A nanobody against a Lactobacillales FeS cluster biogenesis domain-containing protein

A lone aspartate stood out on this target, an FeS cluster biogenesis domain-containing protein from Lactobacillales, as the only charged residue in the site facing the nanobody. It sat on a short helix, beside loops made largely of leucine, glycine and proline. All structures here were computed, and every outcome was judged from those models rather than measured.

Target sequence: MELTFDDAAIAKLSPMLGPDRQLLLTFEDGVGPYSQHAMIHMQVQFTLNIIPANVTPADYDVALASNLGPVRIKGYSQEDLDEHLTLRFKANMDVFTLSGDGGLIDGNVGLIDFTQQQK

Starting nanobody sequence: QVQLQESGGGLEQPGGSLRLSCATSGVTFPLILMGWYRQAPGKQRELVATFTVRGVINYADFVEGRFTISRDNAKNTVYLQMNGLRPEDTAVYYCHALFYDEETGELYSYWGQGTQVTVSS

Here is the predicted structure of the unmutated complex.
């Protein structure tokens, strides 16, 4: 299973990336510290997260290979994903889209940078 | 180690042209992305033009065909040709590079110190 960020996505994320950061693709099921709400059963939802590299995220037990290094997911969310995934950034809408071998998976993937939040 | 050095900024009139250069030196990891970002006073840093390792170019909408990014591989230099300059193009222009070290699995982000572009009205 691999993930490809398109060139617009790479350009959007690049200022936020570095060796002190890691990427998550979070299935929004309300499980764990990075899911912002329980999933709405009628539609699959994902969020792209940036977290500190020194955190070991519970439940994120699978790493996808990507053109931006490893991206961690909750392993059970593979049932809602495909073998070849693409994240695209739509600059005019300020939104990411997630697609797989079967087509669009989530047309509104959010971006949350948890390294910028006050604690 | 890795250094990015911008040059070519300056003062220009509306409709004028400038050519920015970014020379790279230091340790080489596989490149992911390189290009130009800008920051005007009181605004956030924004994308201008980038290319990826595959050679695919991405321009911000405000560029409107006026700017062209290019690379001279022999000189390890990236250029931004800026034509049709407007007062709203006034900003500090930063060269940026993102690299991936396959041995450590780490991303490395580098920025130049910036070159000022000023377009008088």
């Amino acid at each position: 299973m691999e993930l490809t960020f398109d060139d617009a996505a790479i350009a959007k994320l690049s200022p936020m990336l570095g060796p002190d950061r890691q990427l998550l693709l979070t299935f929004e099921d309300g499980v764990g510290p990075y899911s912002q709400h329980a999933m709405i059963h009628m539609q699959v939802q994902f969020t792209l997260n940036i977290i500190p590299a020194n955190v070991t995220p519970a439940d994120y037990d699978v790493a996808l290979a990507s053109n931006l290094g490893p991206v961690r997911i909750k392993g059970y969310s593979q049932e809602d994903l495909d073998e070849h995934l693409t994240l695209r950034f739509k600059a005019n809408m300020d939104v990411f889209t997630l697609s797989g071998d079967g087509g669009l998976i989530d047309g509104n993937v959010g971006l949350i940078d948890f390294t910028q939040q006050q604690k | 180690q890795v250094q990015l050095q911008e040059s070519g900024g300056g003062l220009e009139q509306p409709g004028g042209s400038l050519r920015l250069s970014c020379a790279t030196s230091g340790v080489t990891f596989p490149l992911i992305l390189m290009g130009w970002y800008r920051q005007a006073p009181g605004k956030q840093r924004e994308l201008v033009a980038t290319f990826t390792v595959r050679g695919v170019i991405n321009y911000a909408d405000f560029v409107e065909g006026r700017f062209t990014i290019s690379r001279d591989n022999a000189k390890n230099t990236v250029y931004l040709q800026m034509n049709g300059l407007r007062p709203e193009d006034t900003a500090v222009y930063y060269c940026h590079a993102l690299f991936y070290d396959e041995e450590t699995g780490e991303l490395y982000s580098y920025w130049g110190q910036g070159t000022q572009v000023t377009v008088s009205s």

Numbering is sequential along each chain, with no antibody scheme applied. At the start, the target's Asp7 met the binder's Thr52, Arg54 and Val56 in CDR2. Its helix continued through Ile10, Ala11, Ser14 and Pro15, against CDR1, the framework and the base of CDR3. The rest of CDR3 lay along the target's Leu17 to Pro19 and Leu68 to Gly69. All edits were made in the binder, each trial building on the best design so far, called the template.

Carrying Thr50Tyr/Arg54Gln, the complex of trial 1 was predicted to be far less stable than the template. In CDR2, Thr50 had only grazed the target's Ala11, while Arg54 had formed a salt bridge with Asp7. The variant had no reliable pose. Crowding by the tyrosine or loss of the positive charge could each have been responsible.

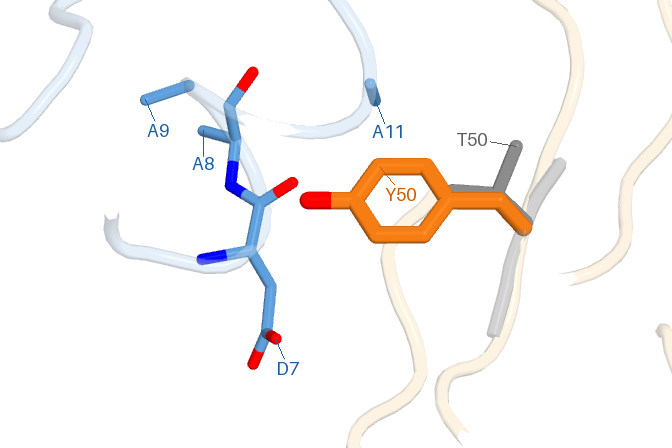
Thr50Tyr laid onto the template's pose near Asp7, Ala8 and Ala11, with the old side chain gray, the new one orange and target residues blue. Here and below, any dashes link polar atoms that lie close in one sampled model; a bond that most other predictions lack is treated as absent in the text.

In trial 2, the binder bearing Ser109Asn underperformed the template by a wide predicted margin. Ser109, in CDR3, had brushed the target's Ser14 and Leu17, and with asparagine the binder could not be placed with confidence. Such light contacts did not explain so large a loss, though the position may have suited a small side chain.

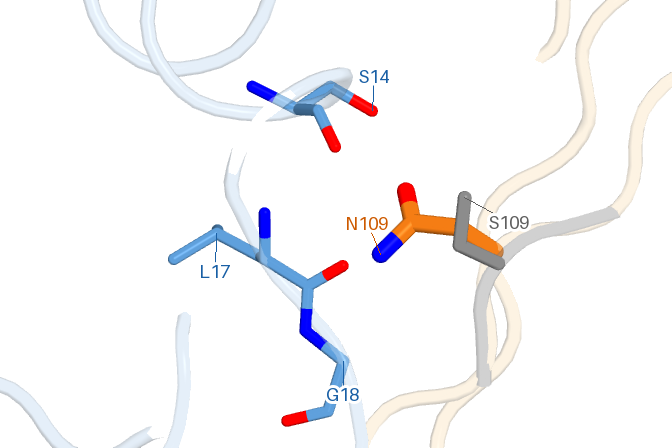
Ser109Asn laid onto the template's pose near the target's Ser14, Leu17 and Gly18.

Gly105Gln, in trial 3, was predicted to benefit binding. The CDR3 glycine had scarcely reached the target's Pro70, whereas glutamine rested against it. The methylene groups of glutamine can cover a proline ring while its amide stays in water, which plausibly added useful contact at the edge of the site. This variant became the template.

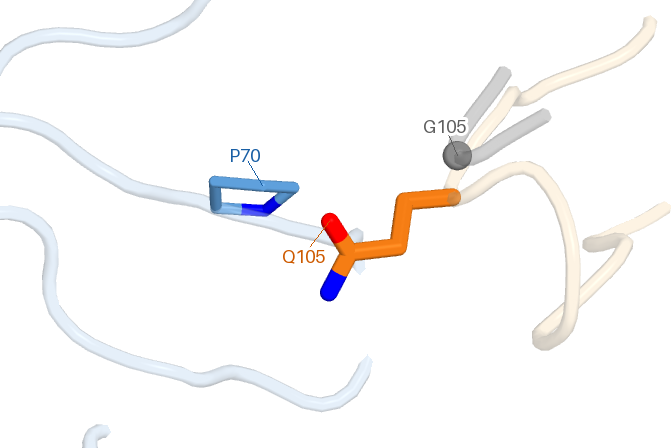
Gly105Gln beside the target's Pro70.

Trial 4 set Asn58Tyr/Leu98Phe against the template, and its modelled binding was far inferior. Asn58 in CDR2 had lightly touched the target's Asp7, Ala8 and Ala11, and Leu98 in CDR3 had nestled against Ser14 and Leu17. No dependable pose emerged. Either aromatic ring may have been too bulky to sit against the helix.

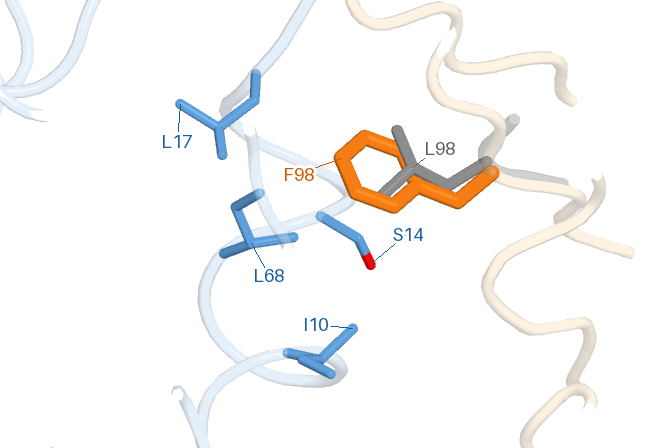
Leu98Phe among the target's Ile10, Ser14, Leu17 and Leu68.

Trial 5 tested Pro30Arg/Glu106Leu, and the computed verdict was a gain. Neither proline nor arginine at CDR1 position 30 held a lasting contact with the target. In CDR3, Glu106 had lost its initial contact with the target's Pro19, and leucine restored it, a natural nonpolar pairing. Meanwhile, the binder's Ile32 lost its contact with Leu68, and its Leu107 parted from Gly18. The leucine offered the more visible explanation, but neither edit was tested alone. Both were carried forward.

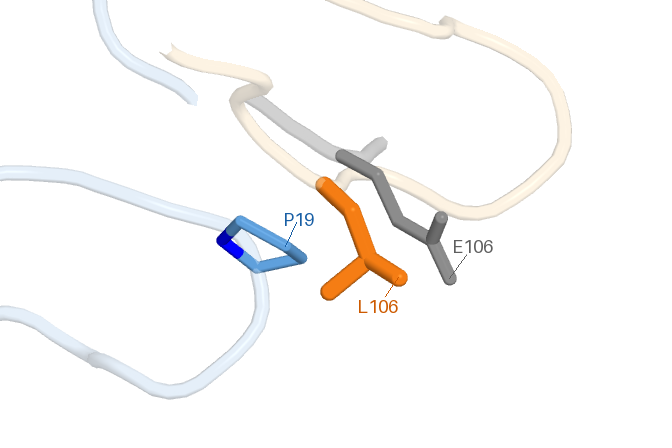
Glu106Leu beside the target's Pro19.

With Thr52Val/Ser109Asp, the complex of trial 6 appeared far less stable in prediction than the template. Thr52 had both leaned on and hydrogen-bonded to the target's Asp7, and valine has its shape without the hydroxyl. Aspartate put a charge where Ser109 had skimmed Ser14, Leu17 and Gly18. Either change could have explained why no trustworthy pose was found.

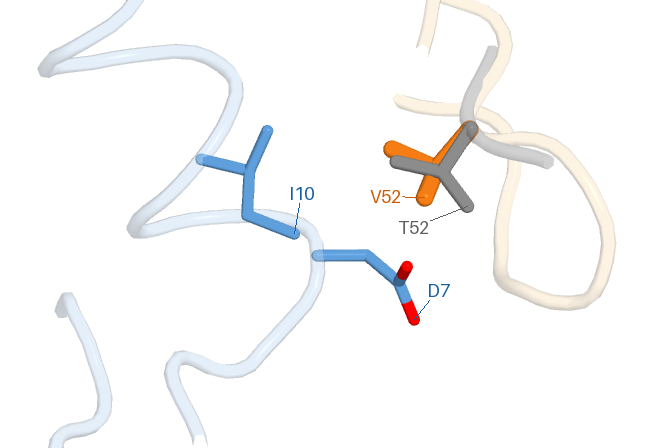
Thr52Val laid onto the template's pose near the target's Asp7 and Ile10.

The binder bearing Leu98Tyr/Leu107Met, in trial 7, was predicted to fall far short of the template. Both CDR3 leucines had pressed on the target's Leu17, with Leu98 also meeting Ser14 and Leu107 meeting Leu68. The variant's placement was uncertain. A second aromatic at position 98 hinted at limited room there, although the more flexible methionine could also have loosened this hydrophobic cluster.

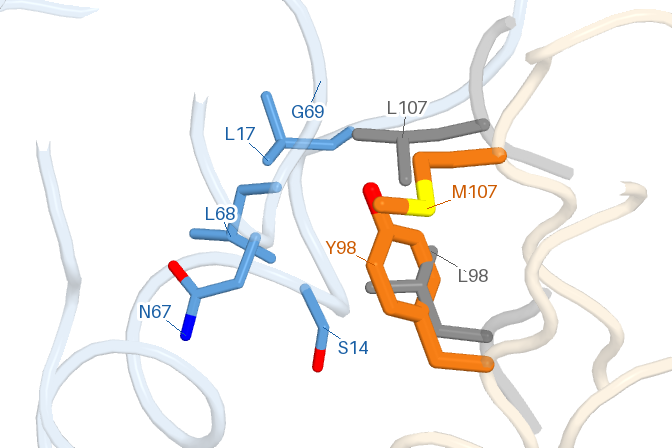
Leu98Tyr/Leu107Met near the target's Ser14, Leu17 and Leu68.

Thr52Tyr/Tyr100Gly, in trial 8, was expected to be strongly detrimental to binding. It replaced the compact hydrogen-bond partner of the target's Asp7 with a long ring, and removed the CDR3 side chain that had lain on Gly69. Tyrosine has a hydroxyl too, but holds it much farther from the backbone than threonine does. Without a credible pose, neither change could be singled out.

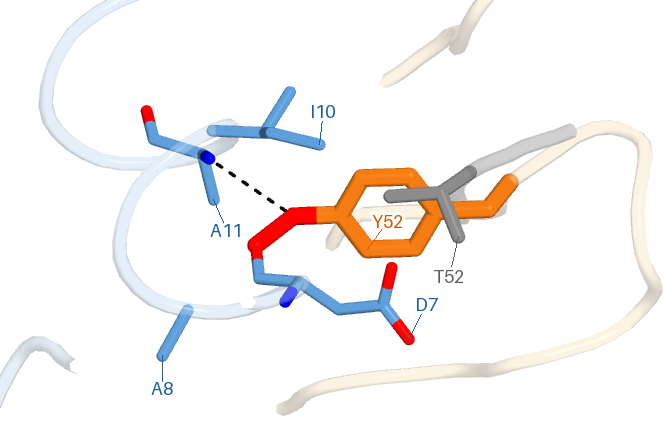
Thr52Tyr near the target's Asp7, Ile10 and Ala11.

When trial 9 compared Asn58Ile with the template, its predicted binding was inferior. Asparagine had just reached the target's Ala8 and Ala11, while isoleucine packed against Asp7. However, the binder's framework Leu47 lost its contact with Ala11, and its His96 lost a hydrogen bond to Ser14. A nonpolar group beside a carboxylate was probably poor compensation for those losses along the helix.

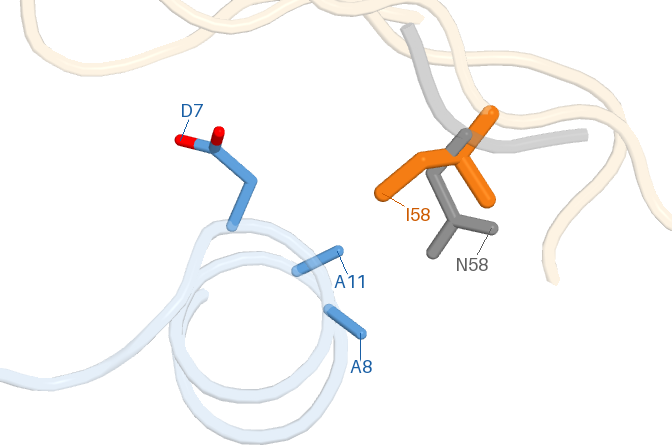
Asn58Ile near the target's Asp7, Ala8 and Ala11.

For Val53Ser/Tyr100Ile, in trial 10, the prediction was a gain. Position 53 in CDR2 made no consistent target contact with either side chain. Isoleucine at 100 only grazed the target's Leu68 and Gly69, where tyrosine had lain firmly on Gly69, but the binder's Ile32 regained its contact with Leu68. The smaller residue may have let CDR1 settle closer, although a contribution from the serine could not be excluded. Both edits entered the template.

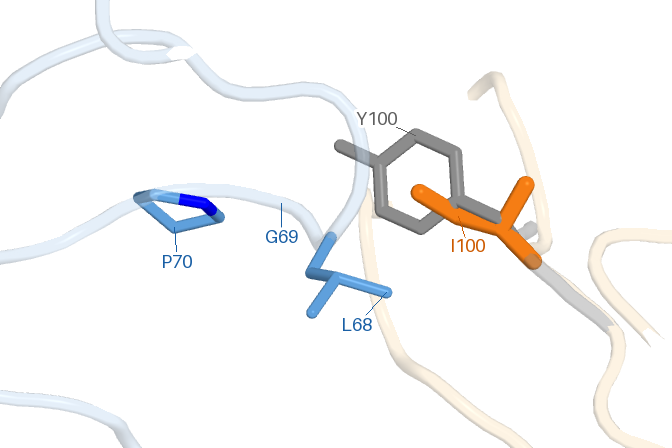
Tyr100Ile beside the target's Leu68, Gly69 and Pro70.

Carrying Thr52Ser/Leu107Val, the modelled complex of trial 11 looked far less stable than the template. Serine kept a hydroxyl yet lost the hydrogen bond to the target's Asp7, hardly touching it. Valine still met Leu17 and Leu68 but missed Gly18, which Leu107 had by then regained. The bond from the binder's His96 to Ser14 also disappeared. Each edit removed only one carbon, suggesting that the fit depended on exact shape at one or both positions.

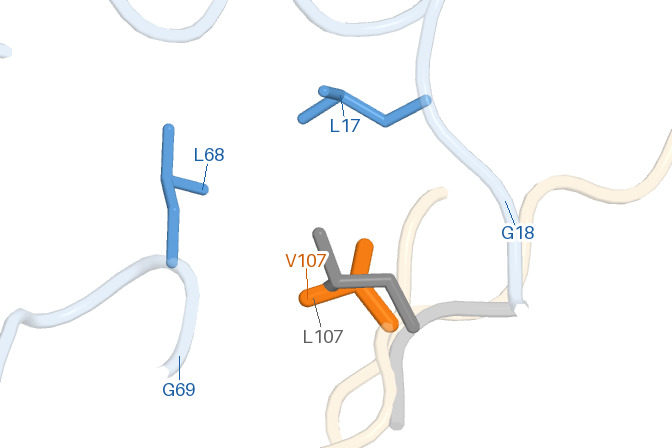
Leu107Val among the target's Leu17, Gly18 and Leu68.

In trial 12, the binder bearing Thr50Trp/Val56Phe was computed to perform much worse than the template. Tryptophan made fuller contact with the target's Ala11 than threonine had, but phenylalanine largely lost the valine's contact with Asp7. The binder shifted, and its Leu47 came away from Ala11. The two CDR2 rings seemed to displace the helix from its seat, giving up existing contacts for a new one.

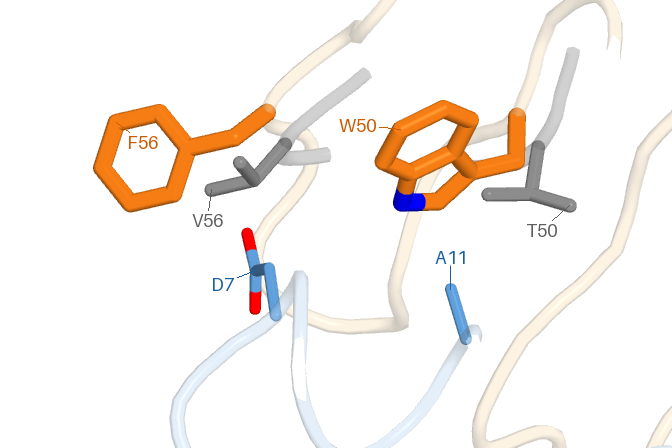
Thr50Trp/Val56Phe near the target's Asp7 and Ala11.

Leu33Trp/Thr52Arg, in trial 13, was predicted to harm binding severely. Leu33 in CDR1 had spanned the target's Ile10, Ala11 and Ser14, and Thr52 had held Asp7. The variant yielded no convincing pose. Arginine can pair with aspartate, but opposite charges help only when geometry lets them meet, and either large side chain may have lacked room.

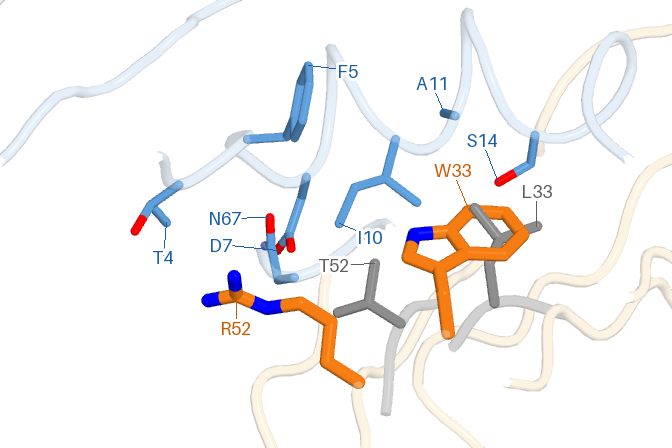
Leu33Trp/Thr52Arg near the target's Asp7, Ile10, Ala11 and Ser14.

Trial 14 set Ser109Asn against the updated template, and its predicted binding was inferior, though less markedly than in trial 2. This time a pose was obtained, in which asparagine hydrogen-bonded to the backbone of the target's Leu17, a residue that serine had only brushed, along with Ser14. The contacts did not explain the loss, but a new hydrogen bond does not always repay the cost of stripping water from its partners.

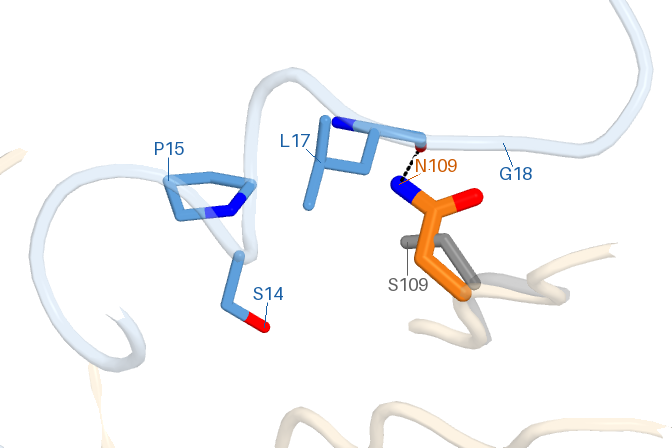
Ser109Asn near the target's Ser14, Leu17 and Gly18.

Trial 15 examined Ile100Val/Tyr108Glu, and the computed verdict was a heavy loss. Valine gave up the isoleucine's faint contacts with the target's Leu68 and Gly69. Nearby in CDR3, Tyr108 had rested on Pro19, which glutamate scarcely touched. Aromatic rings pack well against proline and carboxylates do not, making this the likelier cause, though the edits were not separated.

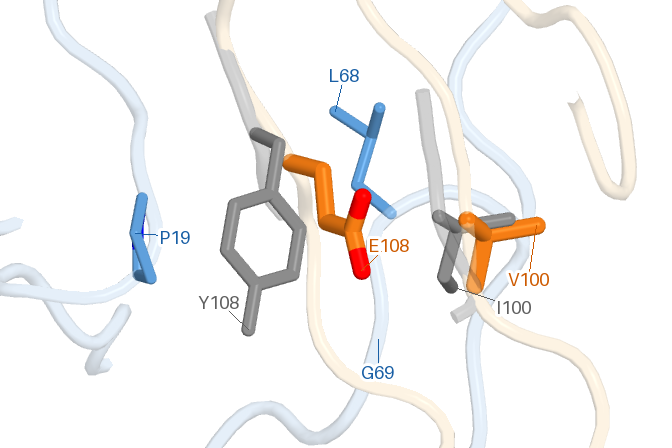
Ile100Val/Tyr108Glu near the target's Pro19, Leu68 and Gly69.

With Thr52Phe/Ser109Leu, the complex of trial 16 was predicted to be much less stable than the template. Phenylalanine lay against the target's Asp7 and Ile10 but could not supply the threonine's hydrogen bond. Leucine pressed on Ser14 and Pro15, where serine had made only slight contact with Ser14 and Leu17. The binder's Leu106 recovered a lapsed contact with Pro19, but its Ile32 lost Ile10 and Leu68, and its Leu33 lost Ala11. The added bulk appeared to pry CDR1 away.

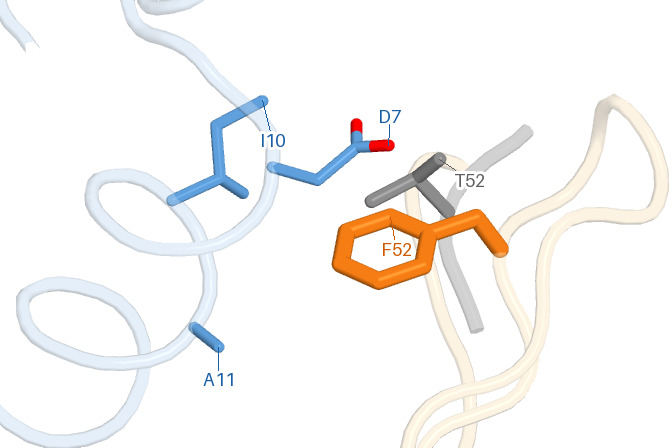
Thr52Phe near the target's Asp7, Ile10 and Ala11.

The best design overall was that of trial 10, carrying Pro30Arg/Val53Ser/Tyr100Ile/Gly105Gln/Glu106Leu. It was predicted to bind far better than the starting nanobody, with a confidently modelled interface. None of the five edited residues held a firm target contact in its model, so the contacts explained the improvement only in part. Arg54 remained, but its salt bridge was no longer seen.

Final nanobody sequence: QVQLQESGGGLEQPGGSLRLSCATSGVTFRLILMGWYRQAPGKQRELVATFTSRGVINYADFVEGRFTISRDNAKNTVYLQMNGLRPEDTAVYYCHALFIDEETQLLYSYWGQGTQVTVSS

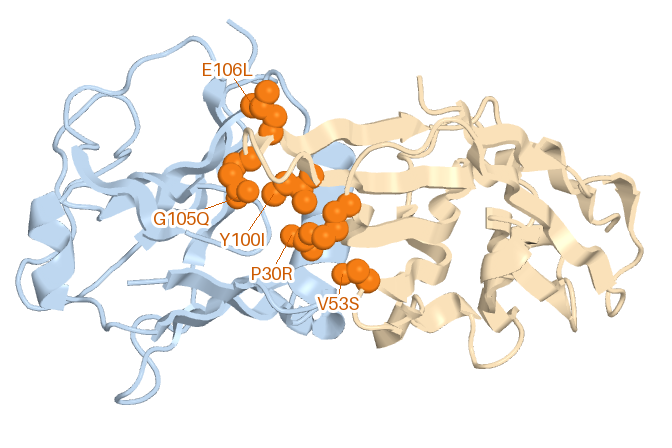
The final complex, with the target pale blue, the binder pale orange and the side chains that differ from the start as orange spheres.

For this target, the predictions favored compact side chains along the helix. Its Asp7 was held by the hydroxyl of the binder's Thr52, with Val56 alongside. Every replacement of Thr52 fared badly, though always with a second edit. The target's Ile10 and Ala11 took aliphatic cover from the binder's Ile32, Leu33 and Leu47. The binder's Tyr37 hydrogen-bonded to the backbone of Ala11, and its His96 to Ser14. The target's Leu17 and Leu68 suited aliphatic partners, namely Leu98, Leu107 and Ile32. Its prolines suited aromatic rings, with Tyr37 and Trp111 on Pro15 and Tyr108 on Pro19.

The models argued for keeping a small serine at binder position 109 and against isoleucine at 58. More tentatively, since the evidence came from paired edits, they disfavored large side chains at 33, 50, 52, 56 and 98, a shorter one at 107 and an acid at 108. Predicted gains came from the margins of the interface, with the contacts along the helix kept intact.